The target is a nuclear transport factor 2 family protein from Alphaproteobacteria: MSTQDPVDVVRAILATPTDLDTVSRLVAEDATYVSLNYDNPDLKKLMPWCGTGHGAKSIVDTFVKVGRFWKVQAFEMLDVFGSGENVAVFSRFTYTSTKVGRTVTTPFAILAKVTNGKLAYMQFMEDTFATAMSFRTKGVWHFESDPDGGEVTVGTEDA

The starting binder is a nanobody, numbered sequentially rather than by an antibody scheme: QVQLVESGGGLVQAGGTLKLSCAASGSTFDFDLMAWYRQAPGKQRELVASIFDSGLTIYADSVKGRFTISKDNAENTLYLRMNSLKPEDTAVYYCKAIKSLMFGGSEYWGQGTQVTVSS

Computed backbone of the complex, before any changes:
């Protein structure tokens, strides 16, 4: 009885994240969902689902929006484990952007907290540099990341 | 190709018991989620119960304590045992199976089986 293993709850949500009926039964009413970053205005311009939301509908709406921007080609669970109420997910996905048609493969990670058989907190994190590149057709970024003065450029002037 | 075939429906008196079966066939039998839905005349299709590959189950509030979802992996069959049936349970019951790929997975439906509960 009461076998609502936190890992199983998170796996169940990820199995059908756009189904509000299912997700709402697994997610606490006041649950916090963080998509990528808490508050990142530049990322939000690119990925409008970025930020903090609440409840099952915020999770469902996020994945519905994501599905407009990408088609999922592959999803691979690398490792999933729990400790107490905490769940860690390490996975990899392959997305193809719907507008540009570029495919990217990148790891993603989730920190989730499950209490009384329901999700109370979840943050979905990914390599947003990689996923952003699936939307790029042209442009050059200039970076001064090297403390020794080396210059780095990424991208191309033309598509 | 995956096919789902429901059976076990019929006419039963209120307070009675019925057991539905959904046999899955095809080249793949490793679904992440299987579920029963129902649709009464003039109503939208609604979730009745789900079972995940982990064994985790979900039930609609209207059927909790009365219905039990289960599966037999060796027989590739999903079951719904319905106890204490009420006229409100009258509907076509559909089997659903999902091979998950997050928001891009494959969804399969059976053709349904009629359950009629008389008063």
């Amino acid at each position: 009885m009461s076998t609502q293993d936190p890992v199983d709850v998170v796996r169940a949500i990820l199995a059908t994240p756009t189904d509000l009926d299912t997700v709402s039964r697994l997610v606490a009413e006041d649950a916090t969902y963080v998509s990528l970053n808490y508050d990142n205005p530049d990322l939000k311009k690119l990925m409008p689902w970025c930020g903090t939301g609440h409840g099952a509908k915020s999770i469902v709406d996020t994945f519905v929006k994501v599905g407009r921007f990408w088609k999922v080609q592959a999803f691979e669970m690398l490792d999933v484990f729990g400790s107490g109420e905490n769940v860690a997910v390490f996975s990899r996905f392959t997305y193809t952007s719907t507008k540009v048609g570029r495919t990217v493969t990148t790891p993603f990670a989730i920190l989730a907290k499950v209490t009384n058989g329901k999700l109370a907190y979840m943050q979905f994190m990914e390599d947003t540099f990689a996923t952003a590149m699936s939307f790029r057709t042209k442009g050059v970024w200039h970076f001064e990341s090297d403390p020794d003065g080396g210059e780095v450029t990424v991208g191309t002037e033309d598509a | 190709q995956v096919q789902l075939v429901e059976s076990g429906g019929g006419l039963v008196q209120a307070g009675g018991t019925l057991k539905l079966s959904c046999a899955a066939s095809g080249s793949t039998f490793d679904f992440d989620l299987m579920a029963w839905y129902r649709q009464a005349p003039g109503k939208q299709r609604e979730l009745v119960a789900s079972i995940f590959d982990s064994g985790l189950t979900i039930y609609a509030d209207s059927v909790k304590g009365r219905f039990t979802i289960s599966k037999d992996n060796a027989e590739n069959t999903l079951y719904l045992r319905m106890n204490s049936l009420k006229p409100e349970d009258t509907a076509v019951y559909y089997c659903k199976a999902i091979k998950s790929l997050m928001f891009g997975g494959s969804e399969y439906w059976g053709q349904g089986t009629q359950v009629t509960v008389s008063s």

The site spans helices, a loop and neighboring strands. The binder's CDR2 lies against target helix residues from D8 to L26, CDR1 touches target T16 in the loop, and CDR3 reaches a hydrophobic patch around target F63, V72 and F75. Every structure and change in binding here is a prediction, with nothing measured. Each mutant is made from the working design, the best one so far.

Binder G104, in CDR3, only grazes target V72, so what does G104→D do? It is predicted to be very harmful. The aspartate packs against V72 and hydrogen-bonds to its backbone, while contacts with target D8 and A15 give way to others with D21 and R25. This exchange does not readily explain the penalty.

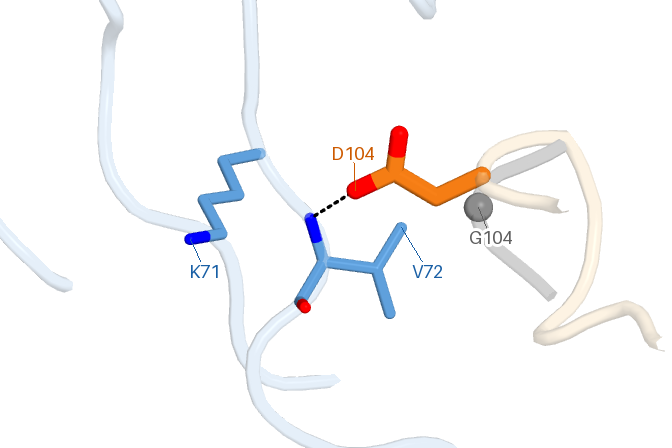
G104→D beside target K71 and V72, with the old side chain gray, the new one orange and the target blue. These views use one predicted model apiece and draw its polar contacts as dashes; a bond that most other predictions lack is treated as absent in the text.

Binder S100 rests on target A15 and hydrogen-bonds to its backbone. How does S100→R fare? It scores far below the working design. Arginine only brushes target A15, Q73 and A74, and binder L101 loses target V72, suggesting that a long side chain disturbs this part of CDR3.

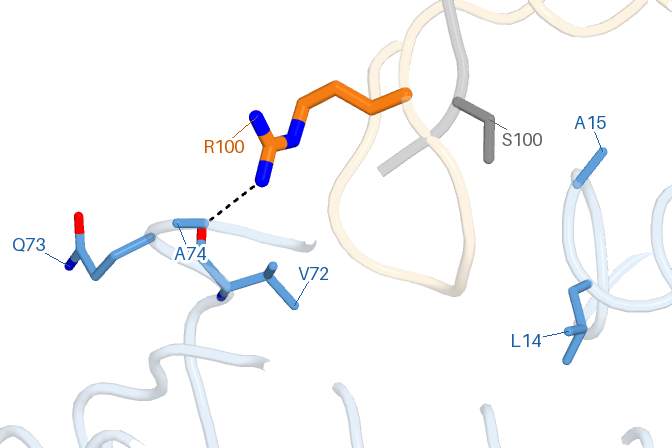
S100→R with target A15, Q73 and A74.

What about S54→D, where the CDR2 serine sits against target D8? The mutation is computed to be strongly unfavorable. It places two negative charges close together, and repulsion is the likely cost.

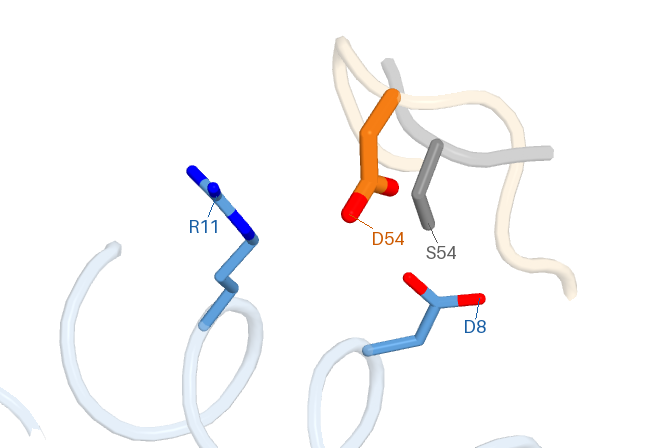
S54→D with target D8 and R11.

Binder S54 and L56 both touch target D8, and L56 also meets target V9. What follows from S54→H with L56→A? This mutant is expected to be a much weaker binder. Histidine contacts target D8 and R11, while alanine meets T3 and D8 but lets go of V9. Lost hydrophobic bulk may matter, though neither mutation is tested alone.

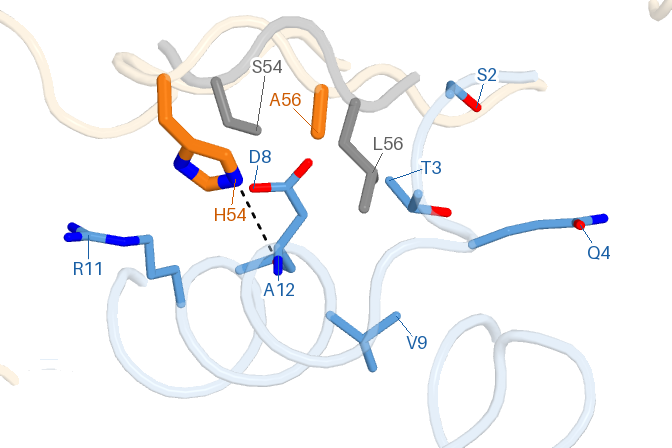
S54→H and L56→A among target T3, D8, V9 and R11.

In CDR3, F103 nestles among target V66, G67, V72 and Y95, and G104 skims V72. How do F103→E and G104→N do together? They are predicted to be very harmful, and no reliable bound arrangement emerges. A charge is plausibly a poor substitute for a ring in such nonpolar surroundings, although the asparagine may contribute.

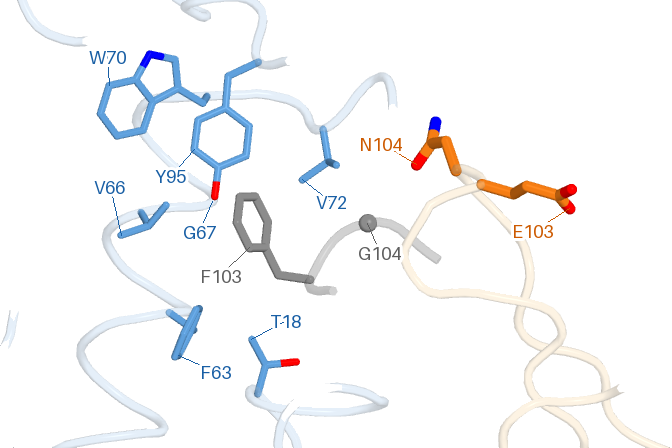
F103→E and G104→N overlaid on the working design's pose, near target V66, V72 and Y95.

What happens with F52→K, where the CDR2 ring covers target A12 and A15? The mutant scores far below the working design and cannot be placed on the target with confidence. Two alanines probably offer nothing to compensate for burying lysine's charge.

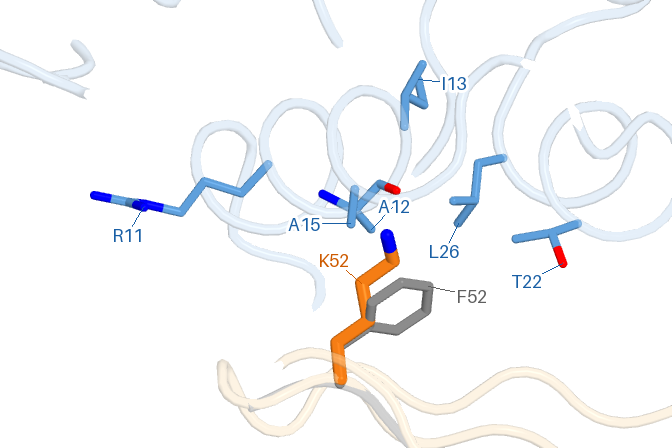
F52→K overlaid on the working design's pose, near target A12 and A15.

Binder I58, also in CDR2, leans on target R25 and L26. What does I58→Q bring? It is computed to be strongly unfavorable. Glutamine keeps both neighbors, but CDR3 loses contacts with target F75 and F108. A polar amide may pack less well here, though the distant losses have no obvious cause.

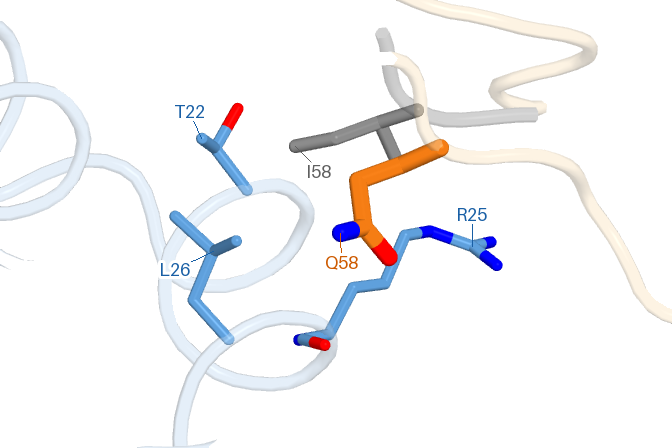
I58→Q with target T22, R25 and L26.

Binder S54 touches target D8, and K96 in CDR3 just reaches target D19. What of S54→L with K96→Q? A much weaker binder is expected. With no dependable pose, we cannot tell whether bulk at 54 or lost charge at 96 is responsible.

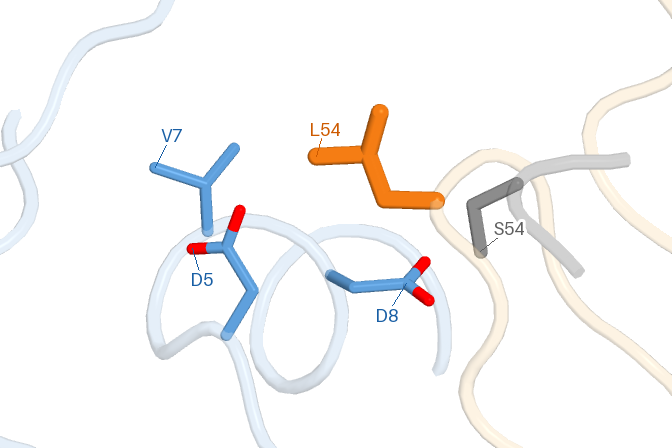
S54→L with target D5, V7 and D8.

The working design is still the starting one, with L56 against target D8 and V9, and G104 near target V72. What if L56→F accompanies G104→D? The pair scores above the working design, and both mutations are carried forward. The ring spans target T3, D8, A12 and L26, and aspartate again bonds to the V72 backbone. Framework Y37 and L47 gain target D21 and R25, as with G104→D alone. Since that single mutant scores so poorly, phenylalanine makes the difference, probably by covering more of the helical surface.

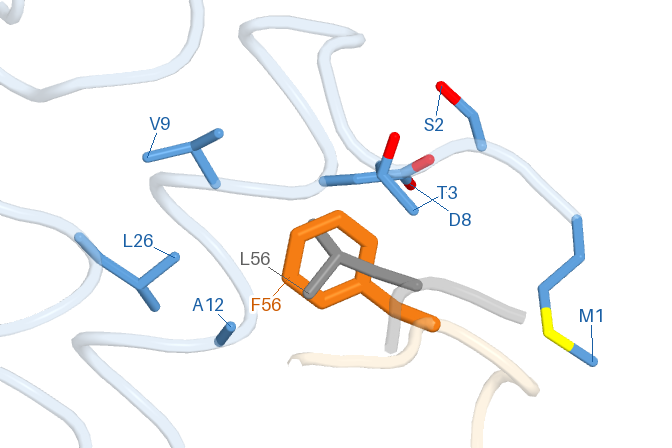
L56→F among target T3, D8, A12 and L26.

Binder F52 now covers target A12, A15 and T22, while Y59 in CDR2 lightly touches target R25. How do F52→L and Y59→F fare? They are predicted to be harmful. The binder shifts, with leucine moving to target D8, R11 and A12 and binder Y37 leaving target D21. The ring at 52 may help set the pose, but its effect is not isolated.

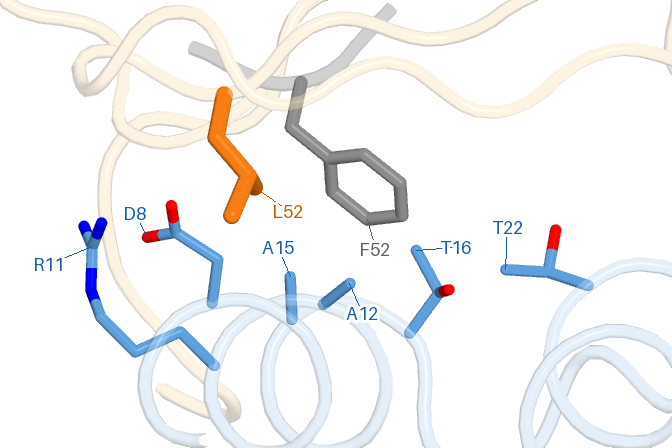
F52→L with target D8, R11, A12, A15 and T22.

In CDR3, M102 lies against target F63 and F75. What does M102→F do? It is predicted to be helpful and joins the working design. Phenylalanine keeps both partners and adds target P17 and F124. A rigid ring likely fills this aromatic pocket better than flexible methionine.

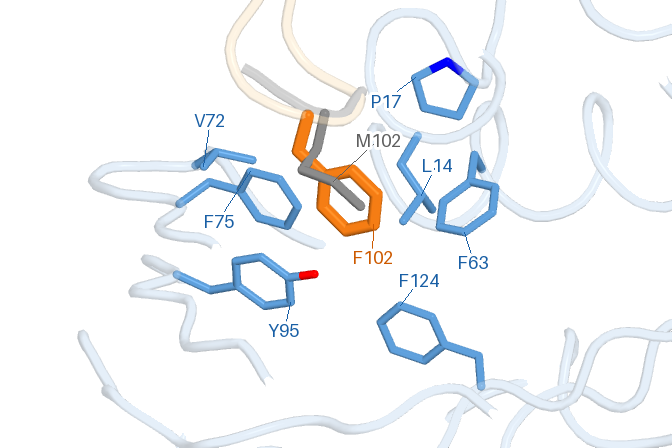
M102→F among target P17, F63, F75 and F124.

Binder F56 now contacts target Q4, D8, A12 and L26, so what comes of the reversal F56→L? It scores far below the working design. Leucine retains only Q4, and binder Y37 loses target D21, supporting the idea that the ring's reach holds this side of the interface together.

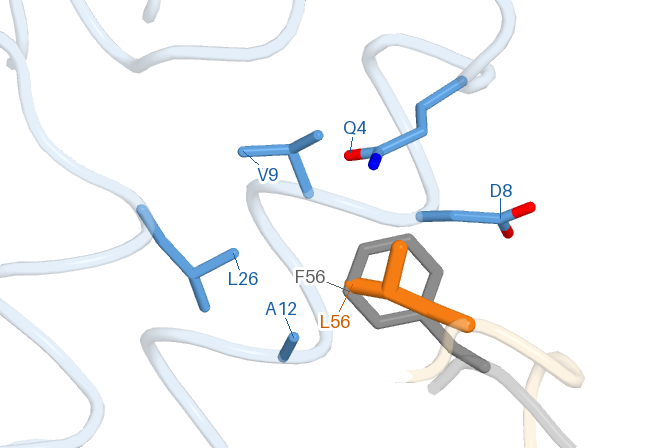
F56→L with target Q4, D8, A12 and L26.

Binder K96 now forms a salt bridge with target D19, and F103 sits among target F63, V66, G67, W70, V72 and Y95. What about K96→R with F103→T? The pair is computed to be strongly unfavorable. Arginine preserves the bridge, whereas threonine makes no lasting contact, so the missing ring is the likelier cause.

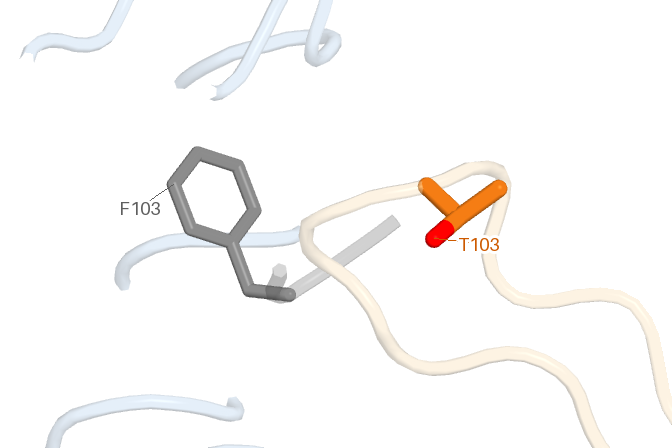
F103→T, with the earlier binder overlaid on the new pose.

In CDR3, I98 touches target T16 and D19, and S100 still bonds to the backbone of target A15. How do I98→V and S100→P behave? This mutant is expected to be a much weaker binder. Valine scarcely reaches T16, proline finds no stable partner, and binder L101 loses target V72 and F75. Shorter reach, an altered loop shape or both could explain it.

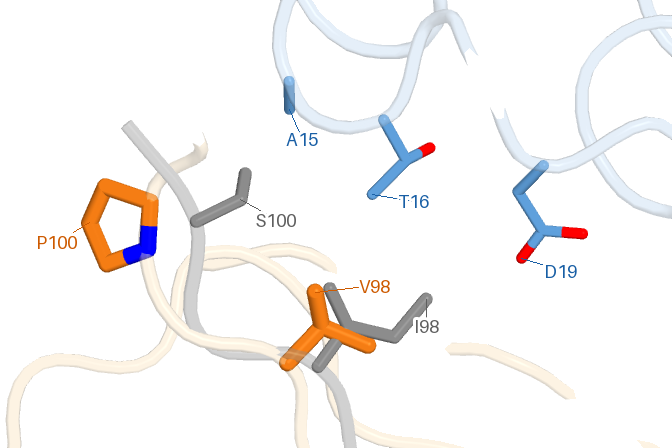
I98→V and S100→P with target A15, T16 and D19.

Binder D32, in CDR1, grazes target A15, the residue to which binder S100 bonds. What follows from D32→S with S100→A? The pair is computed to be favorable, and both mutations are kept. Serine brushes target A15 and T16, and alanine just touches A15, so the hydrogen bond appears dispensable. These faint contacts do not explain the gain or assign it to either mutation.

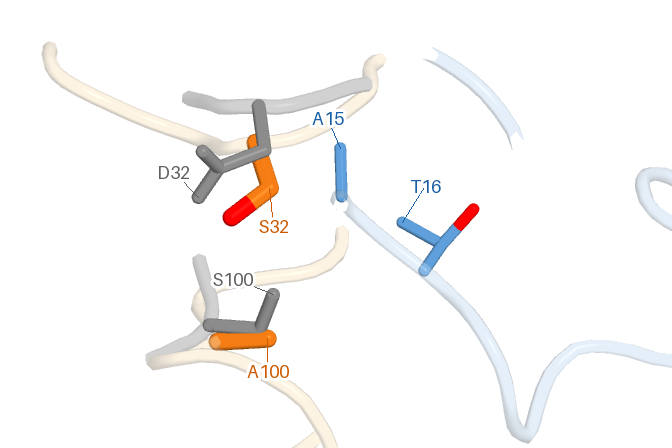
D32→S and S100→A beside target A15 and T16.

Binder D104 now makes a salt bridge with target K71 as well as its bond to the V72 backbone. What does D104→P do? It is predicted to be very harmful. Proline touches target T18 instead, and its CDR3 neighbors lose contacts with target W70, V72 and A74. Losing the polar links while constraining the backbone probably draws the loop off the strand.

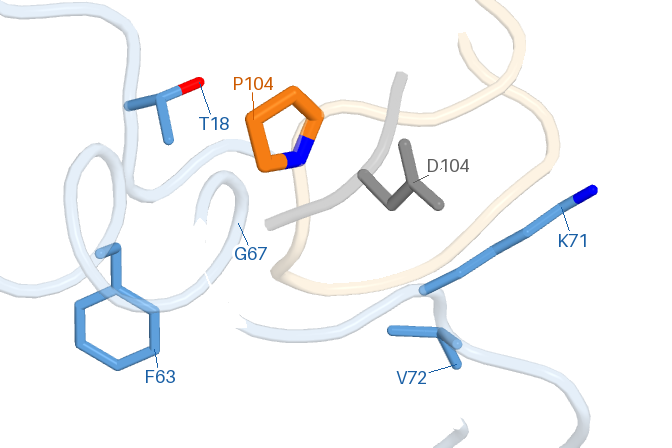
D104→P with target T18, K71 and V72.

Binder F56 covers target Q4, D8, A12 and L26, while binder L101 rests on target V72, A74 and F75. What of F56→G with L101→V? The mutant scores far below the working design, and its placement is uncertain. Removing hydrophobic bulk from both CDR2 and CDR3 is the probable reason, though their shares are unknown.

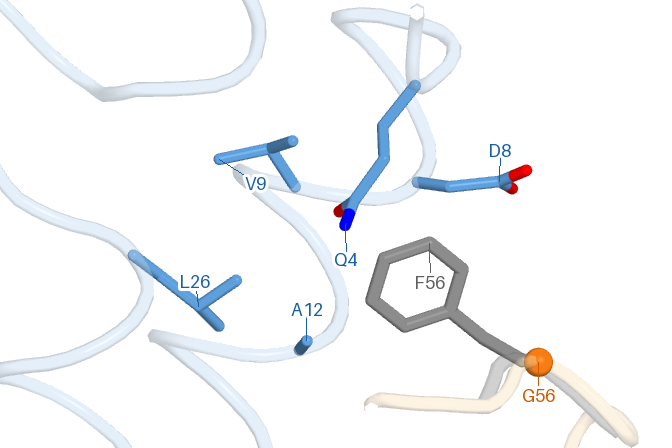
F56→G overlaid on the working design's pose, near target Q4, D8, A12 and L26.

Binder S32 only skims target A15 and T16, so how does S32→L fare? It is computed to be strongly unfavorable. Leucine makes no persistent contact, binder Y37 switches from target D21 to D19, and binder F52 loses target T22. The extra bulk may nudge the binder out of position.

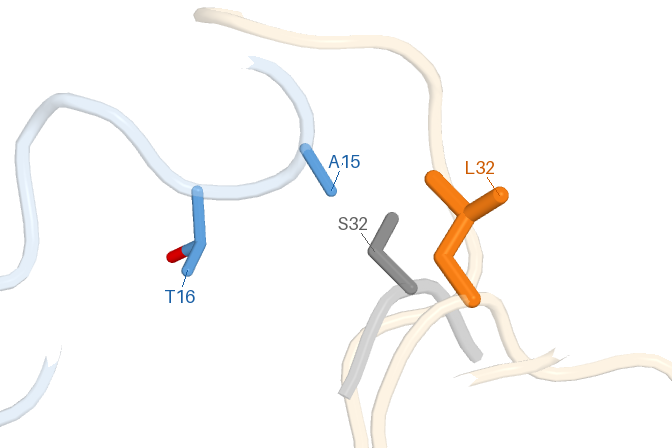
S32→L beside target A15 and T16.

The best design overall carries D32→S, L56→F, S100→A, M102→F and G104→D, and is expected to be a much stronger binder than the starting one, with a confidently modelled interface.

Its sequence is: QVQLVESGGGLVQAGGTLKLSCAASGSTFDFSLMAWYRQAPGKQRELVASIFDSGFTIYADSVKGRFTISKDNAENTLYLRMNSLKPEDTAVYYCKAIKALFFDGSEYWGQGTQVTVSS

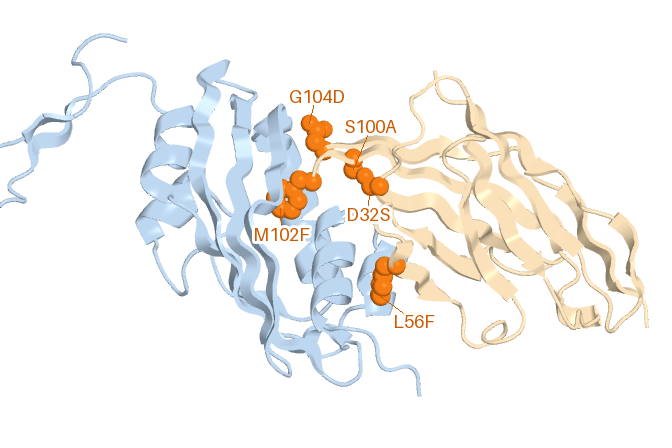
The final complex, with the target pale blue, the binder pale orange and the mutated side chains as orange spheres.

What, then, does this target want? The predictions favor two hydrophobic anchors. In CDR2, aromatic F52 and F56, with aliphatic I58, cover the target's helices. In CDR3, L101 and the rings of F102 and F103 fill the patch around target F63, V72 and F75. Binder I98 packs against the target's loop, and polar links join binder Y37 to target D21, binder K96 to target D19, and binder D104 to target K71 and V72. That aspartate appears in favored designs only alongside F56.

The predictions also favor small residues at binder positions 32, 54 and 100. They argue against shrinking the anchors or making them polar, placing an acid beside target D8, and introducing proline at 100 or 104, although several of these lessons rest on paired mutations.